The target was a DUF3052 family protein from Nocardia, possibly a single domain of it. Its binding site spanned a helix, the loop leading into that helix, and neighbouring strands. The binder was a 94-residue minibinder.

Target sequence: MPVDWVVSAVERFGFARGQLVREIGCADDADREVRGRVEAITGRSLTGSGGHRCPDGLLVWLRAGEGDPVQVLLGCGEAMTARSRLWVLTPKVDRPGHLDPLAVVDAAGRAGLHRVGRVDVFDDWNATGLRLFRGQR

Starting binder sequence: RRSLLDRLSPENREAFLRLRRLDERDPEAARLFVRLYRDYRENPEAREFTGAYSREDLAAYRRRYAPGSPAAADLTEEERAAAFAYFDDVERAL

In silico complex, binder last:
């Protein structure tokens, strides 16, 4: 997979210079180029949970067998506003932890989120863009 | 707004919920996926979610369910044929 395609694909996440992006579920299997490009775009390190202020966006690495996807996404939604961007990274088929794409969309809907985009050019991960339903908060 | 689960048949809903808890390498996952496929083909509301899949997803599913694949070794020929018919429907909708 050419590096230039990854750069262009991550730009579609819609993060911007100066934004704070909270990262959830990062582990050794996470795509380092995706993570690095998000940090390059914002100019800030990805942050974990903790005492920092409300994030402008979220980057979530979500895998089957790591708890209920609905509960994870509900927690994300609690940290979001109508302007917040959430991108959920799920393993592609044939990778450990793969979630069927319909399962991701269903969990999002139950969590009060709707799909606004999809990026599938990464080697091991599908990315689903989510936002709060208008009027949910 | 109604969730996808509220739009599916009871059988498909149960299979979907079980599949969410299983590692896809589990032999039961392949059989549950095939049950979901049948309901998707017969339910027009479920078809609107085919856009959740990419062409790369479909290619990987075809490899996983191909004859001789260890991941789907327990599928009957009928079950495999149903899965591939679903993949064809999804690809046609892309």
């Amino acid at each position: 997979m050419p590096v230039d395609w990854v750069v262009s694909a991550v730009e579609r996440f819609g993060f911007a210079r100066g934004q704070l992006v909270r990262e959830i579920g990062c582990a050794d299997d996470a795509d380092r180029e995706v993570r690095g490009r998000v940090e390059a775009i914002t100019g800030r390190s990805l942050t974990g949970s903790g005492g920092h202020r409300c994030p402008d966006g979220l980057l979530v690495w979500l895998r089957a067998g790591e708890g209920d996807p609905v509960q994870v996404l509900l927690g994300c939604g609690e940290a979001m506003t109508a302007r917040s961007r959430l991108w959920v990274l799920t393993p592609k088929v044939d990778r450990p932890g793969h979630l069927d794409p319909l399962a991701v969309v269903d969990a999002a809907g139950r969590a009060g989120l709707h799909r606004v985009g999809r990026v599938d050019v990464f080697d091991d991960w599908n990315a689903t863009g989510l936002r709060l339903f208008r009027g949910q908060r | 707004r109604r969730s996808l689960l509220d739009r599916l048949s009871p059988e498909n809903r149960e299979a979907f919920l079980r599949l969410r808890r299983l590692d896809e390498r589990d032999p039961e996952a392949a059989r549950l996926f095939v049950r979901l496929y049948r309901d998707y083909r017969e339910n027009p509301e479920a078809r609107e979610f085919t856009g959740a899949y990419s062409r790369e997803d479909l290619a990987a599913y075809r490899r996983r369910y191909a004859p001789g694949s260890p991941a789907a070794a327990d599928l009957t020929e009928e079950e495999r044929a149903a899965a591939f018919a679903y993949f064809d429907d999804v690809e046609r909708a892309l």

On the target, the loop carried Val93 through Asp100, the helix ran on from Pro101 to Arg110, and the strands presented Arg115, Arg118 and Asp120. All structures and binding effects described here came from computation, not measurement. Every mutation was made in the binder, on the running best, which at first was the starting design.

The first design carried Ser3→Thr, in the binder's N-terminal loop, where serine only grazed the target's Asp106 and Arg110. In silico, the variant's affinity was on par with the running best. Threonine packed against Arg110, but the small added contact apparently counted for little, and the mutation was not kept.

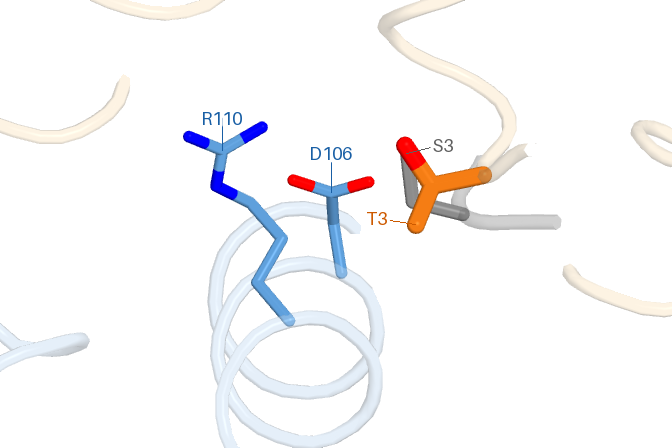
Ser3→Thr beside target Asp106 and Arg110, with the old side chain in gray, the new one in orange and target residues in blue. Only one of the repeated predictions is pictured each time, with dashes for its possible hydrogen bonds; a bond that most other predictions lack is treated as absent in the text.

Tyr53→Glu changed a loop residue that hydrogen-bonded to target Asp100 and packed on Asp100, Pro101 and Leu102. Under this mutation, predicted binding was worse. The variant could not be placed on the target with confidence. Glutamate probably suited the spot poorly, since it removed the ring and its hydroxyl donor and brought a negative charge toward Asp100.

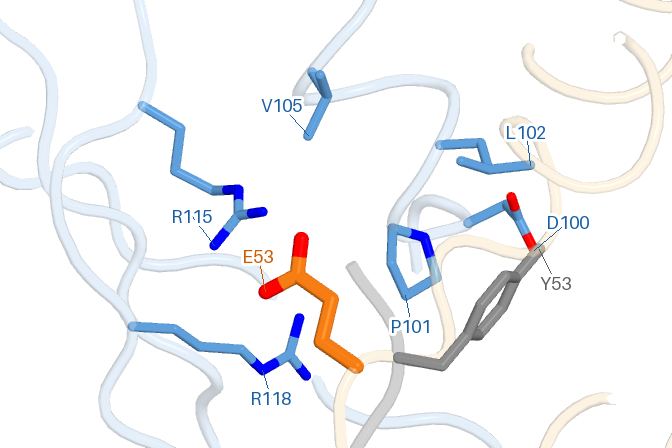
Tyr53→Glu laid onto the earlier design's pose, near target Asp100, Pro101, Leu102 and Arg118.

Phe16→Ile was combined with Tyr53→Trp. Phe16, in helix 1, lay against target Leu102, Ala103 and Asp106, while Tyr53 held Asp100 through Leu102. The predicted affinity was flagged as down, and no reliable pose emerged. Isoleucine offers less flat surface than phenylalanine, and tryptophan is bulkier than tyrosine and lacks its hydroxyl, so either could have been responsible.

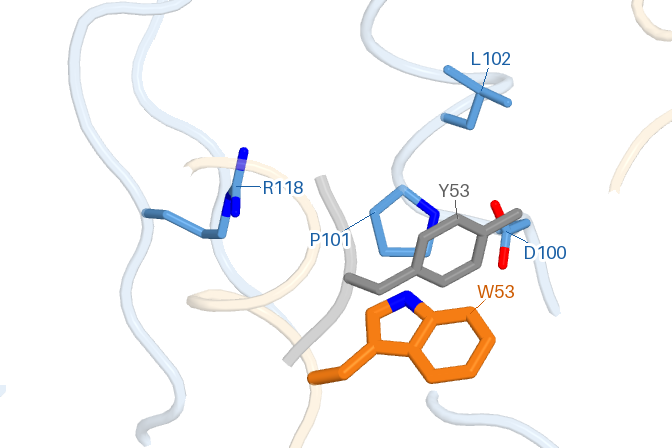
Tyr53→Trp with target Asp100, Pro101, Leu102 and Arg118.

Asp23→Ala altered a loop residue in faint contact with target Gly97. In silico, affinity declined relative to the running best, and the binding geometry was uncertain. So light a contact did not explain the loss, though aspartate may have helped shape the binder's loop.

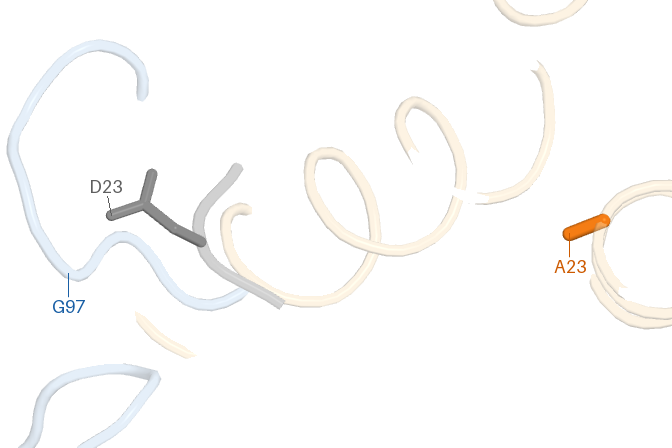
Asp23→Ala laid onto the earlier design's pose, beside target Gly97.

The next design paired Arg20→Ala with Val90→Ile. Arg20, in helix 1, packed on target Ala103 and formed a salt bridge with Asp106, but also sat near the like-charged Arg110. Val90, in helix 5, had no steady target contact. Under the pair, predicted binding was essentially unaffected, although the pose was doubtful. Losing an attraction and a repulsion together may have balanced out. Neither mutation was kept.

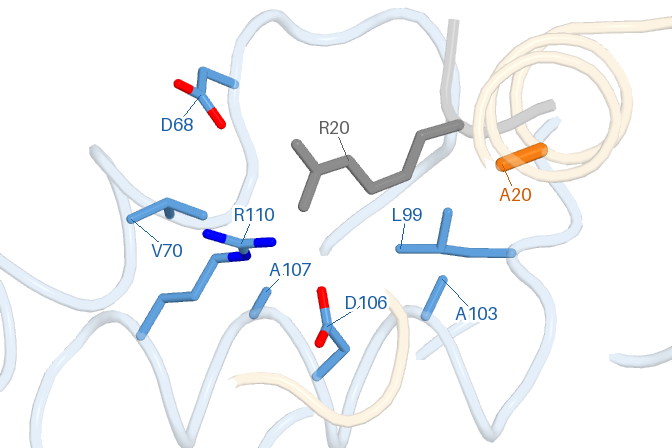
Arg20→Ala among target residues including Asp68, Ala103, Asp106 and Arg110.

Ser3→Thr was tried again, now with Tyr86→Phe in helix 5. Ser3 brushed target Asp106 and Arg110, and Tyr86 brushed Leu102. The predicted affinity was flagged as up, and this design became the running best. Thr3 hydrogen-bonded to Asp106 and packed on Gly109 and Arg110, while Phe86 remained marginal to Leu102. Binder Ala52 lost its backbone hydrogen bond to target Arg118. Since Ser3→Thr alone had been neutral, the gain probably needed Phe86, alone or with Thr3, perhaps through the binder's internal packing.

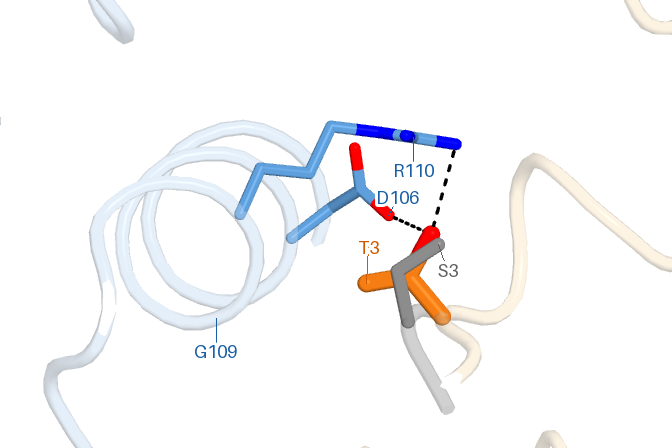
Ser3→Thr with target Asp106, Gly109 and Arg110.

Arg25→Asn shortened a loop side chain that skimmed target Asp94, Arg95 and Pro96. In silico, affinity fell far below the running best, and no dependable pose was found. The light contacts hardly accounted for such a drop. Arginine's reach and positive charge near Asp94 may have mattered more than they suggested.

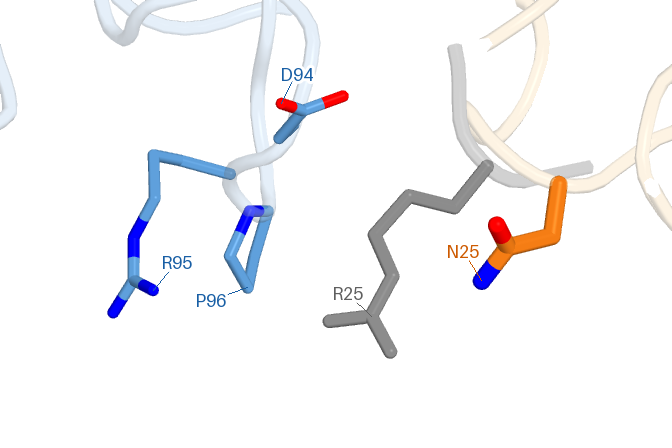
Arg25→Asn beside target Asp94, Arg95 and Pro96.

Glu24→Gly removed the side chain of the adjacent loop residue, which had rested on target His98. Under this mutation, predicted binding was better, and Gly24 was carried forward. It formed a backbone-to-backbone hydrogen bond with His98. Binder Arg25 now packed on target Arg95 and Ala52 regained its bond to Arg118, while binder Tyr40 and Phe49 came off target Leu102 and Val105, respectively. Glycine's flexibility probably let the two loops approach closely, and it also removed an acid from the vicinity of target Asp100.

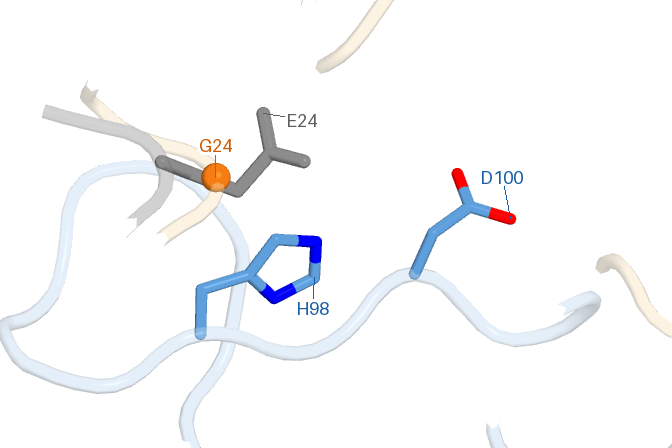
Glu24→Gly with target His98 and Asp100.

Phe49→Ser and Glu56→Gln came together. Phe49, in helix 3, packed on target Leu102. Glu56, in helix 4, formed a salt bridge with target Lys92 but lay close to the like-charged Asp120. The predicted affinity was flagged as down. Ser49 scarcely reached Leu102, and Gln56 hydrogen-bonded to Lys92 and the backbone of Asp120. Target Arg118 lost its bonds to binder Ala52 and Asp57 and engaged the backbones of Gly51 and Tyr53 instead. Reduced hydrophobic cover and lost salt bridges were both plausible causes.

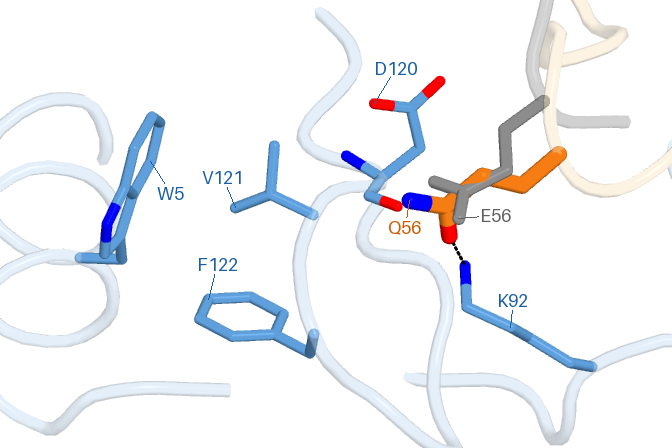
Glu56→Gln near target Lys92, Asp120, Val121 and Phe122.

Leu4→Phe enlarged an N-terminal loop residue that by then only grazed target Asp106. In silico, affinity was level with the running best, so Leu4 stayed. Phe4 packed on target Leu102, binder Asp23 met Pro96, and binder Tyr37 hydrogen-bonded to Asp100. The binder's Ala52 and Glu56 lost their bonds to target Arg118 and Lys92, so gains and losses may have cancelled.

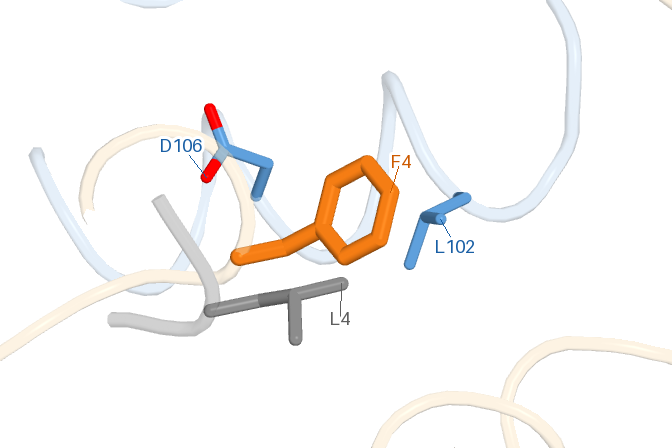
Leu4→Phe with target Leu102 and Asp106.

Arg7→Phe and Ala73→Glu changed two loop residues, neither in steady contact with the target. Under the pair, predicted binding was better, and both joined the running best. The new side chains made no steady contact either. Elsewhere, binder Arg21 gained a backbone-to-backbone hydrogen bond with target Gly65 and Glu56 packed on Asp120, while binder Asp6 lost a salt bridge to Arg110 and Phe49 left Leu102. The effect seemed indirect and could not be assigned to either mutation.

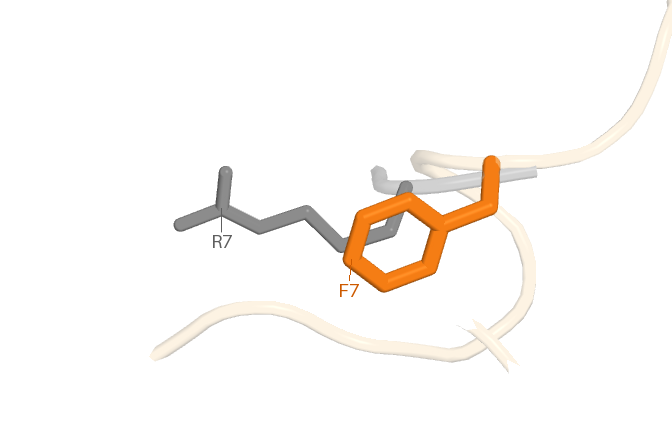
Arg7→Phe, with no target residue close enough to be drawn.

Thr3→Ser and Gly24→Glu restored two starting residues. Thr3 had been hydrogen-bonding to target Asp106 and Arg110 and packing on both and on Gly109, while Gly24 bonded to the backbone of His98. The predicted affinity was flagged as sharply down. Ser3 retained only the Asp106 bond, Glu24 merely packed on His98, and binder Asp23 lost its hydrogen bond to the backbone of target Gly97. This agreed with the earlier benefit of Gly24, though the two reversions were not separated.

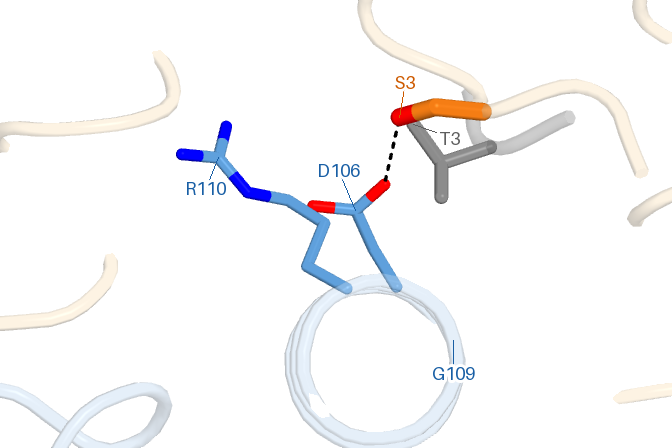
Thr3→Ser beside target Asp106, Gly109 and Arg110.

Arg21→Tyr was paired with Tyr61→His. Arg21, in helix 1, bonded through its backbone to target Gly65. Tyr61, in helix 4, packed on target Val93 and Pro101 and hydrogen-bonded to His98 and Asp100. In silico, affinity declined steeply relative to the running best, leaving no trustworthy pose. Histidine may have been too short to replace Tyr61's hydrogen bonds, or a ring at position 21 may have crowded the target's loops.

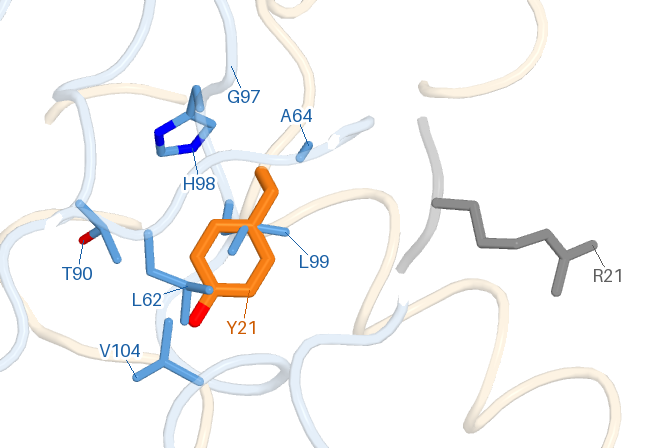
Arg21→Tyr laid onto the earlier design's pose, near target Ala64, Gly97, His98 and Leu99.

Ala60→Gly removed a helix 4 methyl group that packed on target Val93. Under this mutation, predicted binding was about the same, and alanine stayed. Glycine made only glancing contact with Val93, suggesting that the methyl contributed little.

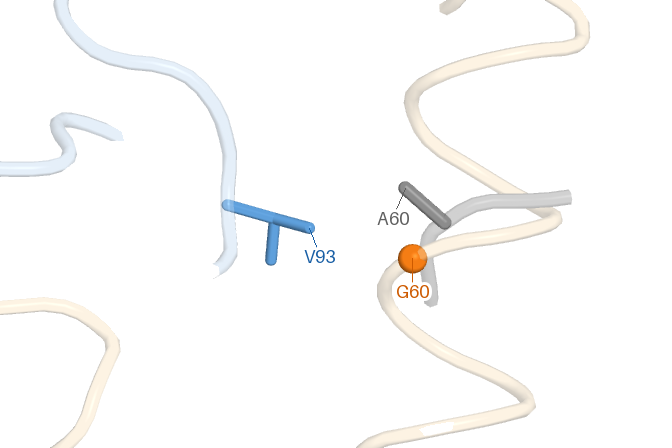
Ala60→Gly beside target Val93.

Arg20→Tyr came with Leu22→Gln. Arg20 now formed salt bridges with target Asp68 and Asp106 and packed on Ala103, while Leu22, in the following loop, brushed Ala64 and His98. The predicted affinity was flagged as down. Tyr20 packed on target Pro69, Leu99 and Ala103 and bonded backbone to backbone with Gly65. Gln22 stayed peripheral, and binder Asp6 recovered its salt bridge to Arg110. The ring may have fitted poorly between the target's acids, but Gln22 could also have been the cause.

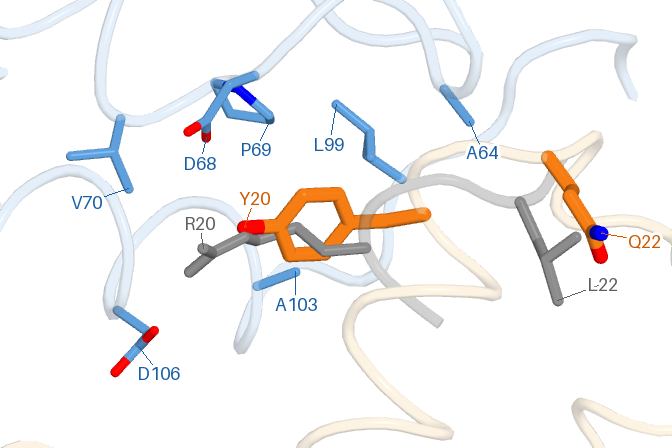
Arg20→Tyr and Leu22→Gln with target residues including Ala64, Asp68, Pro69, Leu99, Ala103 and Asp106.

Arg20→His was combined with Phe33→Ile. Arg20 bridged the same two target aspartates, and Phe33, in helix 2, lightly touched Asp100. In silico, affinity declined relative to the running best. His20 packed on target Pro69 and made the backbone bond to Gly65, Ile33 packed on Asp100, and binder Leu4 met Asp106. Binder Thr3 and Arg21 lost their bonds to Asp106 and Gly65. Because the earlier Ala20 design had held level, lost charge was an incomplete explanation. A ring here, or altered packing around Ile33, may have shifted the fit.

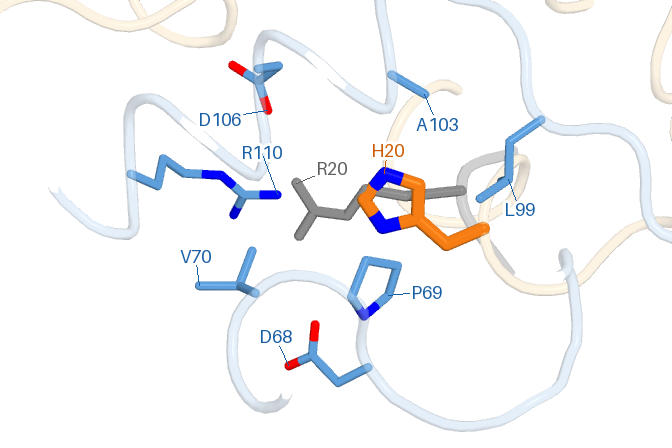
Arg20→His among target residues including Asp68, Pro69, Ala103 and Asp106.

Ala60→Met lengthened the helix 4 side chain resting on target Val93. Under this mutation, predicted binding was much worse. Methionine still packed on Val93, but binder Arg21 lost its bond to target Gly65 and Glu56 came off Asp120. With glycine tolerated here, the likely problem was bulk nudging the binder out of position.

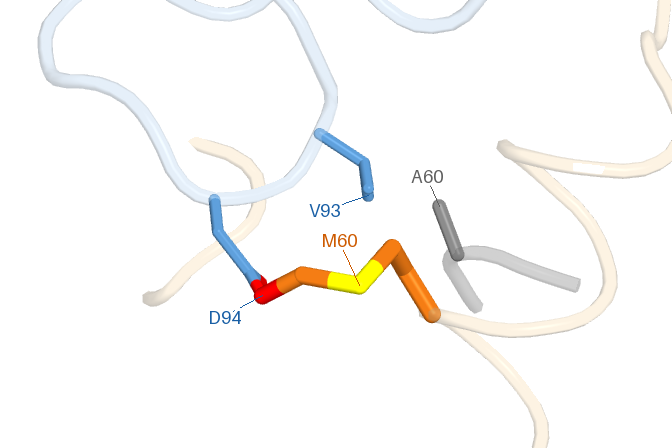
Ala60→Met with target Val93 and Asp94.

Ala46→Leu changed a helix 3 residue with no steady target contact. The predicted affinity was flagged as up, and the design became the running best. Leucine also stayed clear of the target. Binder Leu4 gained packing on target Asp106, while Thr3 lost its bond to Asp106, Phe16 left Ala103, and Arg21 lost its bond to Gly65. These contacts did not explain the gain, which may have come from firmer packing within the binder.

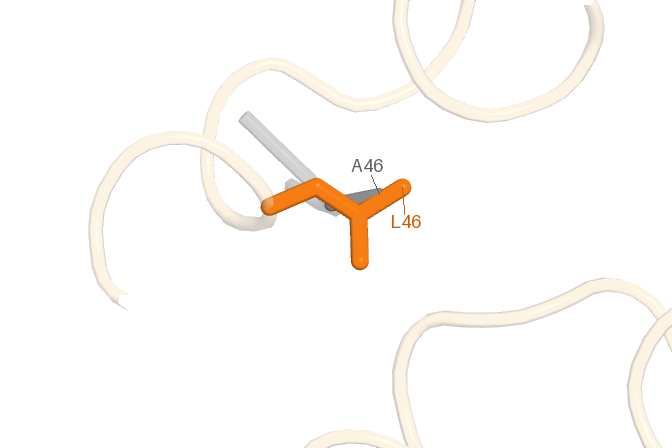
Ala46→Leu, with no target residue near enough to be drawn.

That design was the overall best. It carried Ser3→Thr, Arg7→Phe, Glu24→Gly, Ala46→Leu, Ala73→Glu and Tyr86→Phe, had a confidently modelled interface, and was predicted to bind far better than the start.

Final binder sequence: RRTLLDFLSPENREAFLRLRRLDGRDPEAARLFVRLYRDYRENPELREFTGAYSREDLAAYRRRYAPGSPAAEDLTEEERAAAFAFFDDVERAL

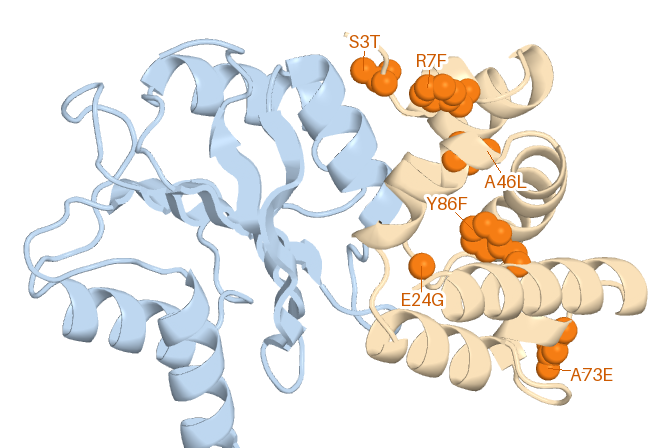
The final complex, with the target in pale blue, the binder in pale orange and the side chains that differ from the start as orange spheres.

Taken together, the predictions favored hydrophobic cover over target Leu102, supplied in the end by binder Leu4, Phe16, Leu36, Thr50 and Tyr53. They favored tyrosines at 53 and 61, each combining ring packing with a hydrogen bond to target Asp100, although Tyr61 was never changed alone. Binder Asp57 and Arg64 supplied complementary charges to target Arg118 and Asp94, and Thr3 and Leu5 lay against Arg110.

Facing the target's loop, the predictions favored Asp23, Gly24 and Arg25, even though Gly24's bond to His98 was not among the final contacts, and a small residue at 60 against Val93. They argued against glutamate at 24 or 53, alanine at 23, asparagine at 25 and bulk at 60, and less firmly against rings at 20. Several gains came with mutations that had little or no target contact, at 46, at 86, and at 7 and 73 together, so the predictions also appeared to reward changes in how the binder held its interface in place.